Biochemist: The target is enoyl-CoA hydratase, or possibly one domain of it: MQVAWSGGVAHILLNRPDRRNAIDLTLARDLLDAVHLEPVARARCVLLTGAGPHFCVGGDLKSFRAQPDIPGHLLEVTSHLHAALARLVANDAPLVVAAGGHVAGAGLGVASLADVLLTEEGSTFRSAYAALGLTPDAATSHQLPQLVGLRRAQRMTMLGHVLEAEEAVEWGLCTEVVPAGQLAERARQVAEQLAAGPTRAFGESGRLLRAASRRALAEHLEDESTTLRATAGTLDAAEGIAAFVERRPASFRGH

The starting design is a minibinder of 83 residues: GFKTVEGFLVHLINMWFMLFVLADMDNEEIMAMLDDAWKKLRKIHRKFEPNLAKGDKKEDRKLFKELEKVQKELEEIRKKMQQ

Predicted complex (target, then binder):
Amino acid sequence: MQVAWSGGVAHILLNRPDRRNAIDLTLARDLLDAVHLEPVARARCVLLTGAGPHFCVGGDLKSFRAQPDIPGHLLEVTSHLHAALARLVANDAPLVVAAGGHVAGAGLGVASLADVLLTEEGSTFRSAYAALGLTPDAATSHQLPQLVGLRRAQRMTMLGHVLEAEEAVEWGLCTEVVPAGQLAERARQVAEQLAAGPTRAFGESGRLLRAASRRALAEHLEDESTTLRATAGTLDAAEGIAAFVERRPASFRGH
Amino acid sequence: GFKTVEGFLVHLINMWFMLFVLADMDNEEIMAMLDDAWKKLRKIHRKFEPNLAKGDKKEDRKLFKELEKVQKELEEIRKKMQQ
Repeated sequence: MQVAWSGGVAHILLNRPDRRNAIDLTLARDLLDAVHLEPVARARCVLLTGAGPHFCVGGDLKSFRAQPDIPGHLLEVTSHLHAALARLVANDAPLVVAAGGHVAGAGLGVASLADVLLTEEGSTFRSAYAALGLTPDAATSHQLPQLVGLRRAQRMTMLGHVLEAEEAVEWGLCTEVVPAGQLAERARQVAEQLAAGPTRAFGESGRLLRAASRRALAEHLEDESTTLRATAGTLDAAEGIAAFVERRPASFRGH
Repeated sequence: GFKTVEGFLVHLINMWFMLFVLADMDNEEIMAMLDDAWKKLRKIHRKFEPNLAKGDKKEDRKLFKELEKVQKELEEIRKKMQQ
């Protein structure tokens, strides 16, 4: 696992390309450590990518089979992984994920938590849990029906439907598909654009969007009002309003 | 024996993926065979989706024969990985 910082972007690189970035206990622990690093915690955008041609194919089955207590080991792995994912989602920084190649299982779940999910031509997305007699983790069963609808989520989860890159955009899983070989450059451009934006407003907007499906309208309108009042008191809101009135570009600072 | 094109396609896609995640990425021969099999599965998948809406039994028989060829390729890959 590598973490780099530049221009307000915290770049987390999954770095097991020889194992297709499969999630073992070490990777889950390293991700949890990474999301607690000060530069990640204070980032204006978090960019998550995988080394090599495949973003993440899910849990490391070879590693799990080697364990004397597979269920206990999986509990330990998911305890670290799920804590890391909860921290990423709670971050004010938007999460950009660049997911190319074959994306599966927990890798699909991780990718589905992105505020912006970018992919490239030739990529595939699949659940893969049912073929092993397993059930989804990494927020997959939470995110997938929200993004693609329940029937499409059931097709992927129970009937083994594999999404190709263009279909993944059409179904609402991915934000954008780029030509093969252009994913890394496009992901950097999007992350830099978001890092120049009003980070707290992005974070609170993301929280509101994620909460909407679980709330009655009246409750959600109250949260919107409270949240708007709080964000209206930020330096970024003052800058945004002033820039609009003065007919100039806003210069956001993330607070 | 598989009763539907969809059931057979799903089985082979799952088999392909299991072989893919277990294969040594440094084994160029195995990875090339996996890539070839995946391209064939992609083509069959793209033919199946429009045909599902039409229910064309003649096309289903053609798709079954194509899937049988891919099944043999995947079994060959599995045997080579066990060596």

What does the site look like?

Structural biologist: Every structure and outcome here is computed, with no experimental check. The binder's first helix lays F17 against the target's V57, A104, R126 and A128, and F20 against its R20, H54 and H102. Binder residues N14, W16, M18 and V21 meet target A131, H102, L132 and V57, respectively. The following loop reaches target D18 and R20. Farther along, binder W38 rests on target H102 and T124, while binder R42 and R46 form salt bridges with target E164, and binder E49 with target R155.

Biochemist: We'll call the best design so far the reference, and build each candidate from it. What does F to Y at position 20 do?

Structural biologist: It is predicted to be damaging. Tyrosine keeps the packing against target R20, H54 and H102 and the backbone hydrogen bond to R20, and adds a hydrogen bond to H54. Those contacts don't explain the setback, though the new bond may not repay the cost of taking a hydroxyl out of water.

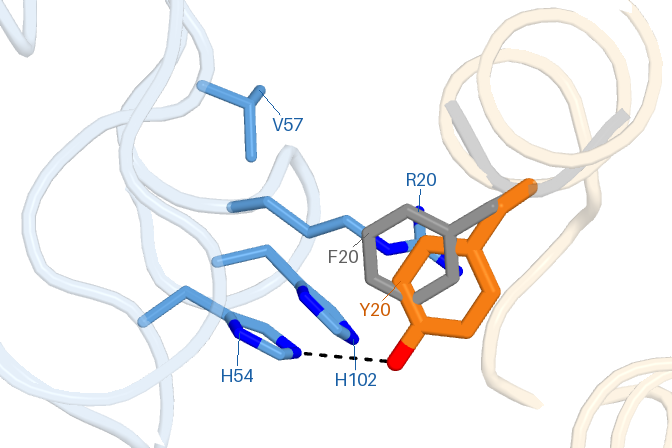
F to Y at position 20, with the old side chain gray, the new one orange, and target R20, H54, V57 and H102 blue. Here and below, any dashes link polar atoms that lie close in one sampled model; the discussion ignores those that don't recur across predictions.

Biochemist: And V to P at position 21?

Structural biologist: That is expected to reduce affinity sharply. Valine sits against target V57, whereas the proline candidate cannot be placed reliably on the target. Proline lacks a backbone amide hydrogen and restricts the backbone, so it may distort this end of the first helix.

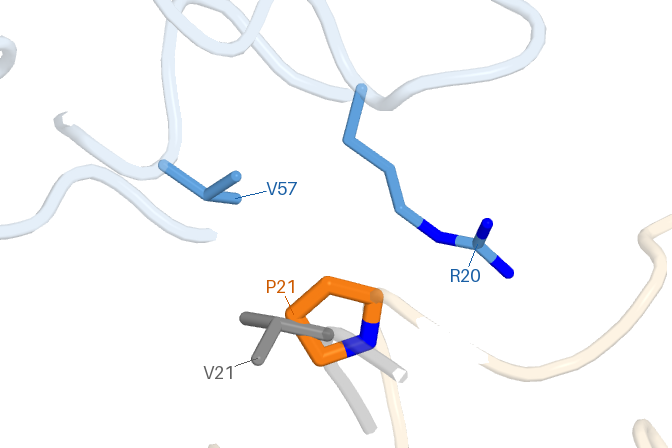
V to P at position 21, beside target R20 and V57.

Biochemist: What about F to M at position 17?

Structural biologist: The change is predicted to be very damaging. Methionine still reaches target V57 and R126 but loses A104 and A128. Being hydrophobic is apparently not enough: a broad, rigid ring probably covers those small alanines better than a thin, flexible chain.

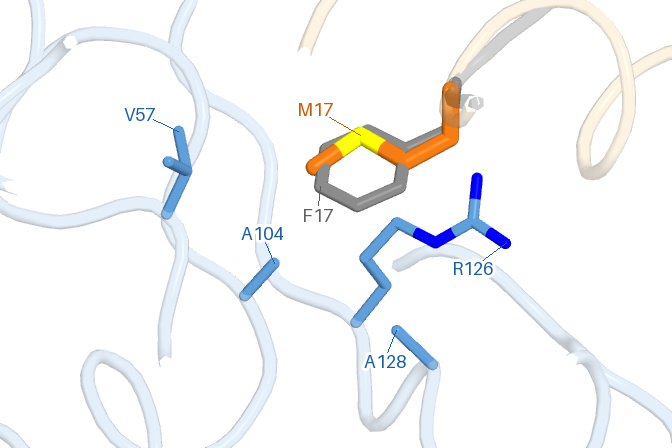
F to M at position 17, among target V57, A104, R126 and A128.

Biochemist: Suppose we combine M to L at position 18 with N to D at position 27.

Structural biologist: The pair is predicted to be advantageous, and this candidate becomes the reference. Leucine lies against target L132 as methionine does, perhaps with less flexibility to give up on binding. Binder position 27 is in a loop and has no lasting target contact with either residue. Since the changes arrive together, neither can take the credit alone.

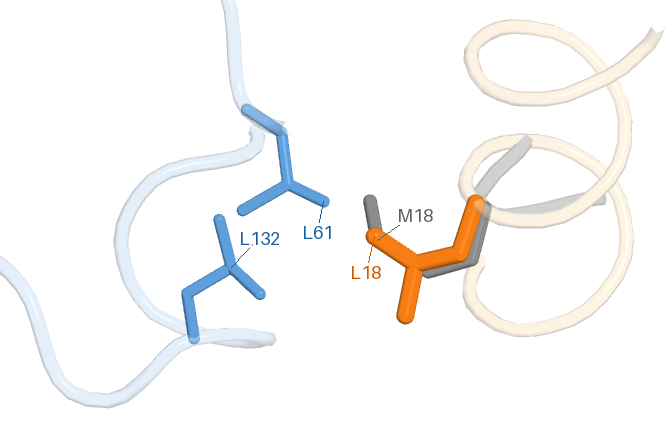
M to L at position 18, with target L61 and L132.

Biochemist: How does M to D at position 25 fare?

Structural biologist: It is predicted to be tolerated, without a gain, so the reference stays. In the reference, this loop methionine touches target D18, R20 and P53; aspartate keeps only D18. Meanwhile binder D24 gains a salt bridge to target K62, which may offset the lost packing.

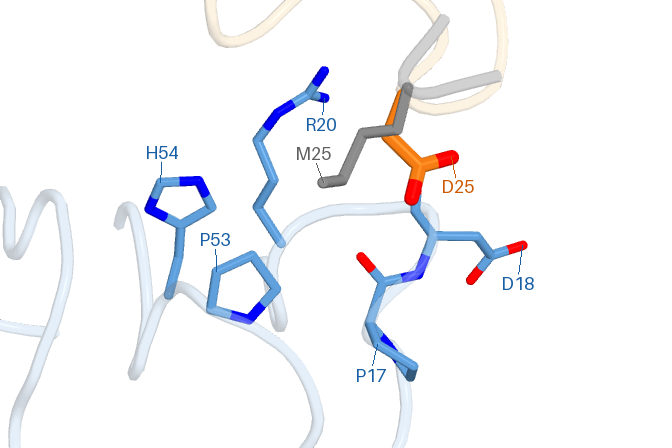
M to D at position 25, near target D18, R20 and P53.

Biochemist: What happens with F to A at position 48?

Structural biologist: Expected affinity is about the same, and the change is not kept. Neither side chain makes steady contact with the target from this spot in the second helix. Binder R42 loses its packing on target E164, and binder E49 its salt bridge to target R155, suggesting that those contacts contribute little.

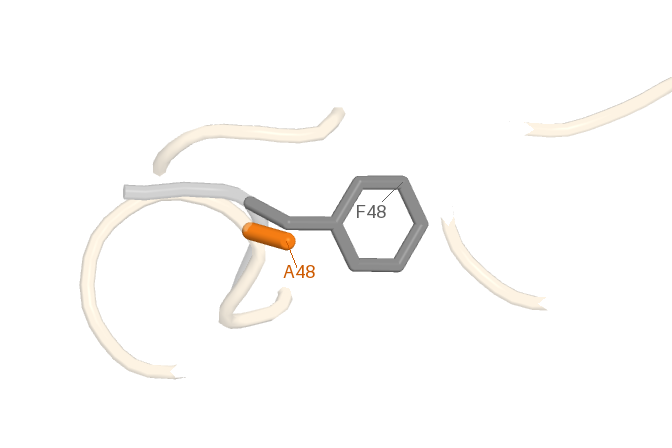
F to A at position 48, with no target residue close enough to draw.

Biochemist: And F to Y at position 20 together with M to D at position 25?

Structural biologist: This candidate is expected to reduce affinity. Tyrosine again keeps the ring's packing and bonds to target H54, but the backbone hydrogen bond to target R20 is now missing. Aspartate retains only target D18. New contacts from binder D24 to target K62 and binder M31 to target R20 do not rescue it. Given how each change behaves alone, tyrosine is the likelier cause.

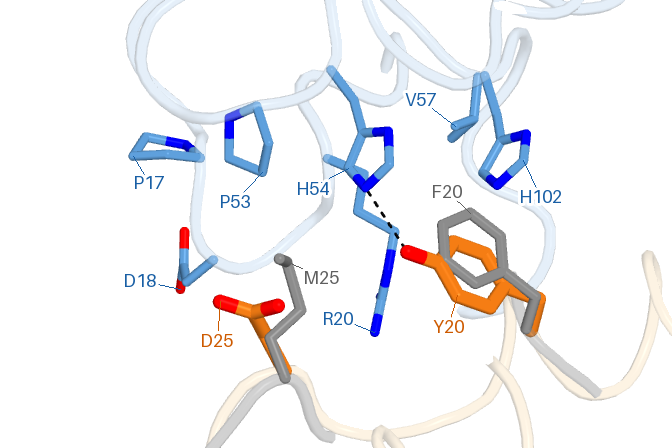
F to Y at position 20 and M to D at position 25, with target D18, R20, P53, H54 and H102.

Biochemist: Take I to A at position 13 with L to W at position 22.

Structural biologist: These first-helix changes are predicted to be tolerated, leaving the reference in place. Isoleucine only grazes target R126 and V162, and alanine grazes just R126. Tryptophan keeps leucine's contacts with target L61 and K62, adding packing on R65 and a backbone hydrogen bond to K62. The salt bridge from binder E49 to target R155 disappears. Gains and losses may cancel, or all may be minor.

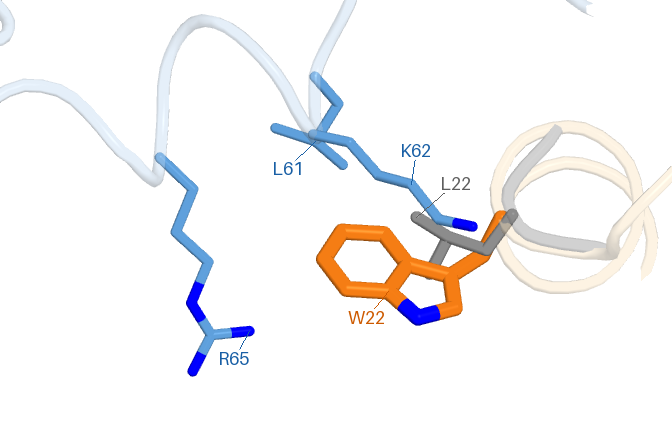
L to W at position 22, alongside target L61, K62 and R65.

Biochemist: What of F to P at position 17 with E to M at position 49?

Structural biologist: Together they are predicted to be severely damaging, and no dependable bound arrangement emerges. In the reference, binder F17 covers target A104, R126 and A128, while binder E49 pairs with target R155. I suspect the proline most, since it removes the ring and interrupts a helix, and other candidates lose that salt bridge harmlessly. This pair cannot separate the effects, though.

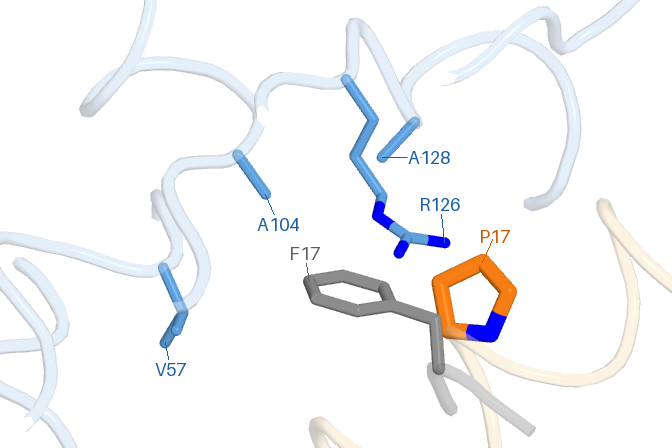
F to P at position 17, with target V57, A104, R126 and A128.

Biochemist: How about I to L at position 13 and L to I at position 22?

Structural biologist: Affinity is expected to stay about level, so neither is adopted. Leucine at 13 brushes target R126 and V162 just as isoleucine does. Isoleucine at 22 keeps target K62 but loses L61. Both positions seem fairly forgiving about side-chain shape.

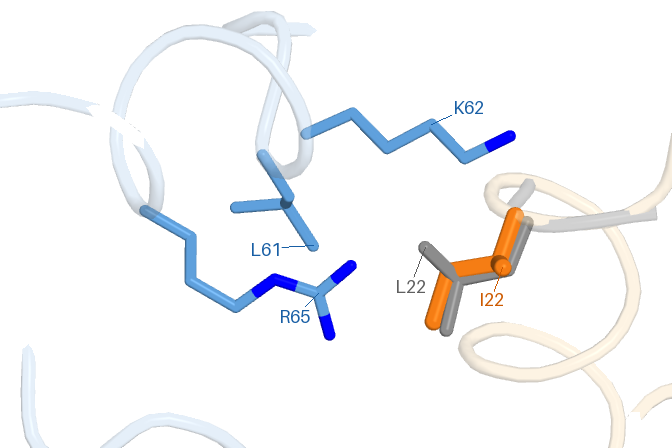
L to I at position 22, near target L61, K62 and R65.

Biochemist: And V to T at position 21 plus M to E at position 25?

Structural biologist: The combination is predicted to be tolerated, and the reference holds. Threonine, branched like valine, stays against target V57 and shows a backbone hydrogen bond to target R19. Glutamate keeps target D18 and R20, loses P53, and forms a salt bridge with R20. Binder F17, D24 and M31 also pick up target V57, K62 and R20, respectively. Added contacts need not improve a design, perhaps because polar groups give up water to make theirs.

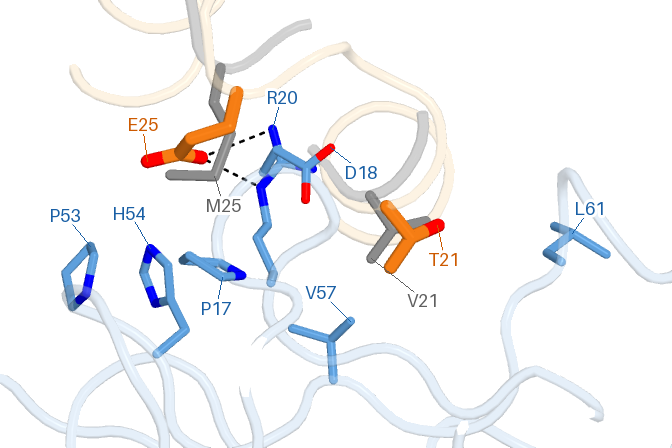
V to T at position 21 and M to E at position 25, with target D18, R20, P53 and V57.

Biochemist: What does V to E at position 21 do alongside W to L at position 38?

Structural biologist: That is expected to reduce affinity greatly. The reference has valine on target V57 and the second helix's tryptophan on target H102 and T124; this candidate has no convincing placement. A charge facing a nonpolar residue could be responsible, as could losing the large ring, or both.

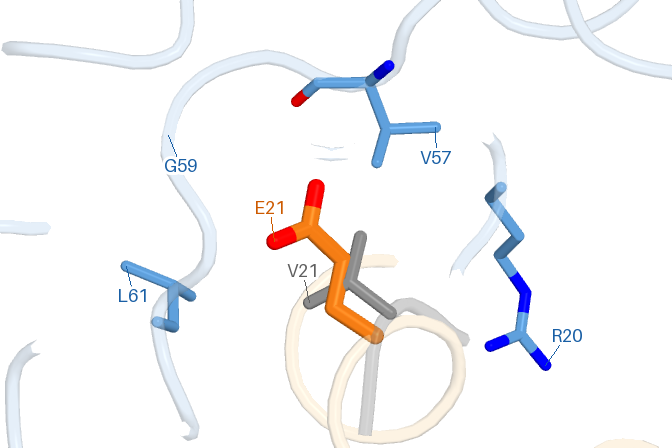
V to E at position 21, near target R20, V57, G59 and L61.

Biochemist: Consider F to Q at position 17 with W to Q at position 38.

Structural biologist: It is predicted to be highly damaging, with the binder's position left uncertain. Flexible polar amides replace the ring on target A104, R126 and A128 and the ring on target H102 and T124. Lost aromatic packing is a plausible reason, although the share due to binder W38 is unknown.

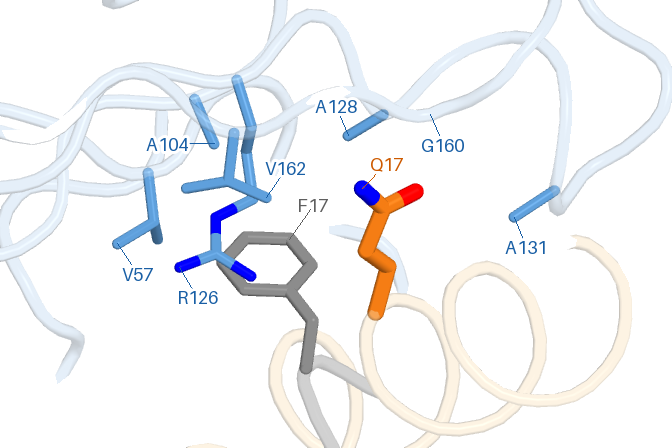
F to Q at position 17, with target residues including V57, A104, R126 and A128.

Biochemist: What about I to E at position 13?

Structural biologist: This change is expected to enhance affinity, and it joins the reference. Glutamate still only skims target R126 and V162, now also G160, while binder W38 gains packing on target V162. A negative charge near target R126 may help, but no salt bridge is modelled, so that explanation is tentative.

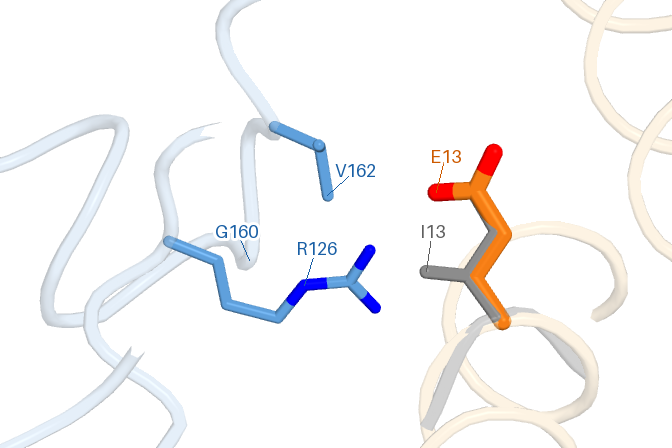
I to E at position 13, beside target R126, G160 and V162.

Biochemist: And P to K at position 50?

Structural biologist: It is predicted to be tolerated but brings no benefit, and is not carried forward. Neither residue at this loop position has a steady partner on the target, which fits the neutral result.

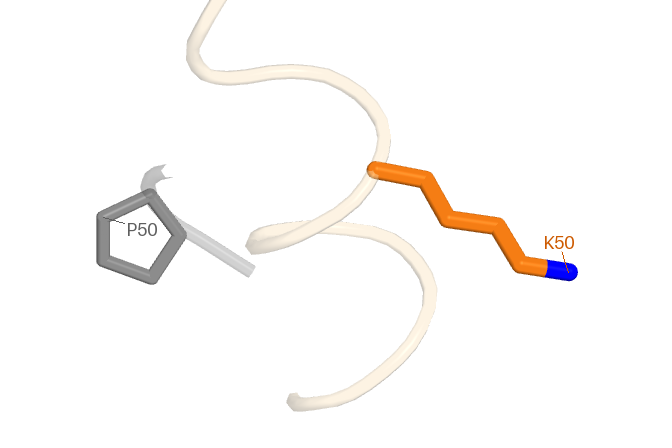
P to K at position 50, with the old binder laid onto the new pose and no target residue close enough to draw.

Biochemist: Which design comes out best overall?

Structural biologist: The one carrying I to E at position 13, M to L at position 18 and N to D at position 27. It is predicted to be far better than the start, with a confidently modelled interface. Its sequence is: GFKTVEGFLVHLENMWFLLFVLADMDDEEIMAMLDDAWKKLRKIHRKFEPNLAKGDKKEDRKLFKELEKVQKELEEIRKKMQQ

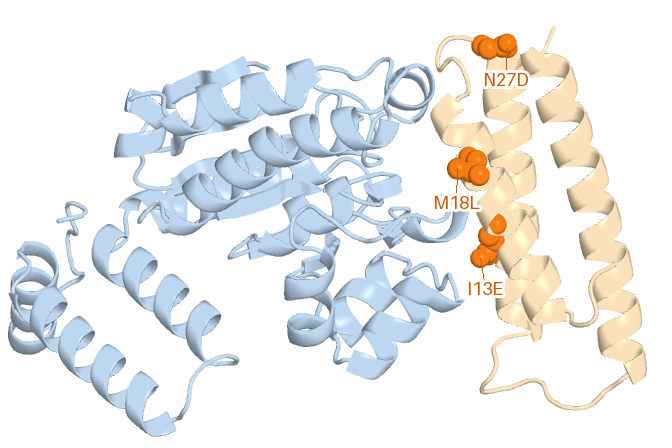
The final complex, with the target pale blue, the binder pale orange and the side chains that differ from the start as orange spheres.

Biochemist: So what does this target want from a binder?

Structural biologist: The predictions favor an intact first helix with a largely nonpolar face: phenylalanine at 17 over target A104, R126 and A128, phenylalanine at 20 against target R20, H54 and H102, and a small branched residue at 21 on target V57. Backbone hydrogen bonds to target R19 and R20 accompany that packing. Binder W38, on target H102, T124 and V162, looks worth keeping, though it is never changed alone.

They also favor glutamate at binder position 13, and leucine at 18 together with aspartate at 27. Positions 22, 25, 48 and 50 allow some latitude. They argue against proline in the contact helix, methionine at 17 and tyrosine at 20, and, on the evidence of paired changes only, against glutamine at 17, glutamate at 21 and giving up the ring at 38.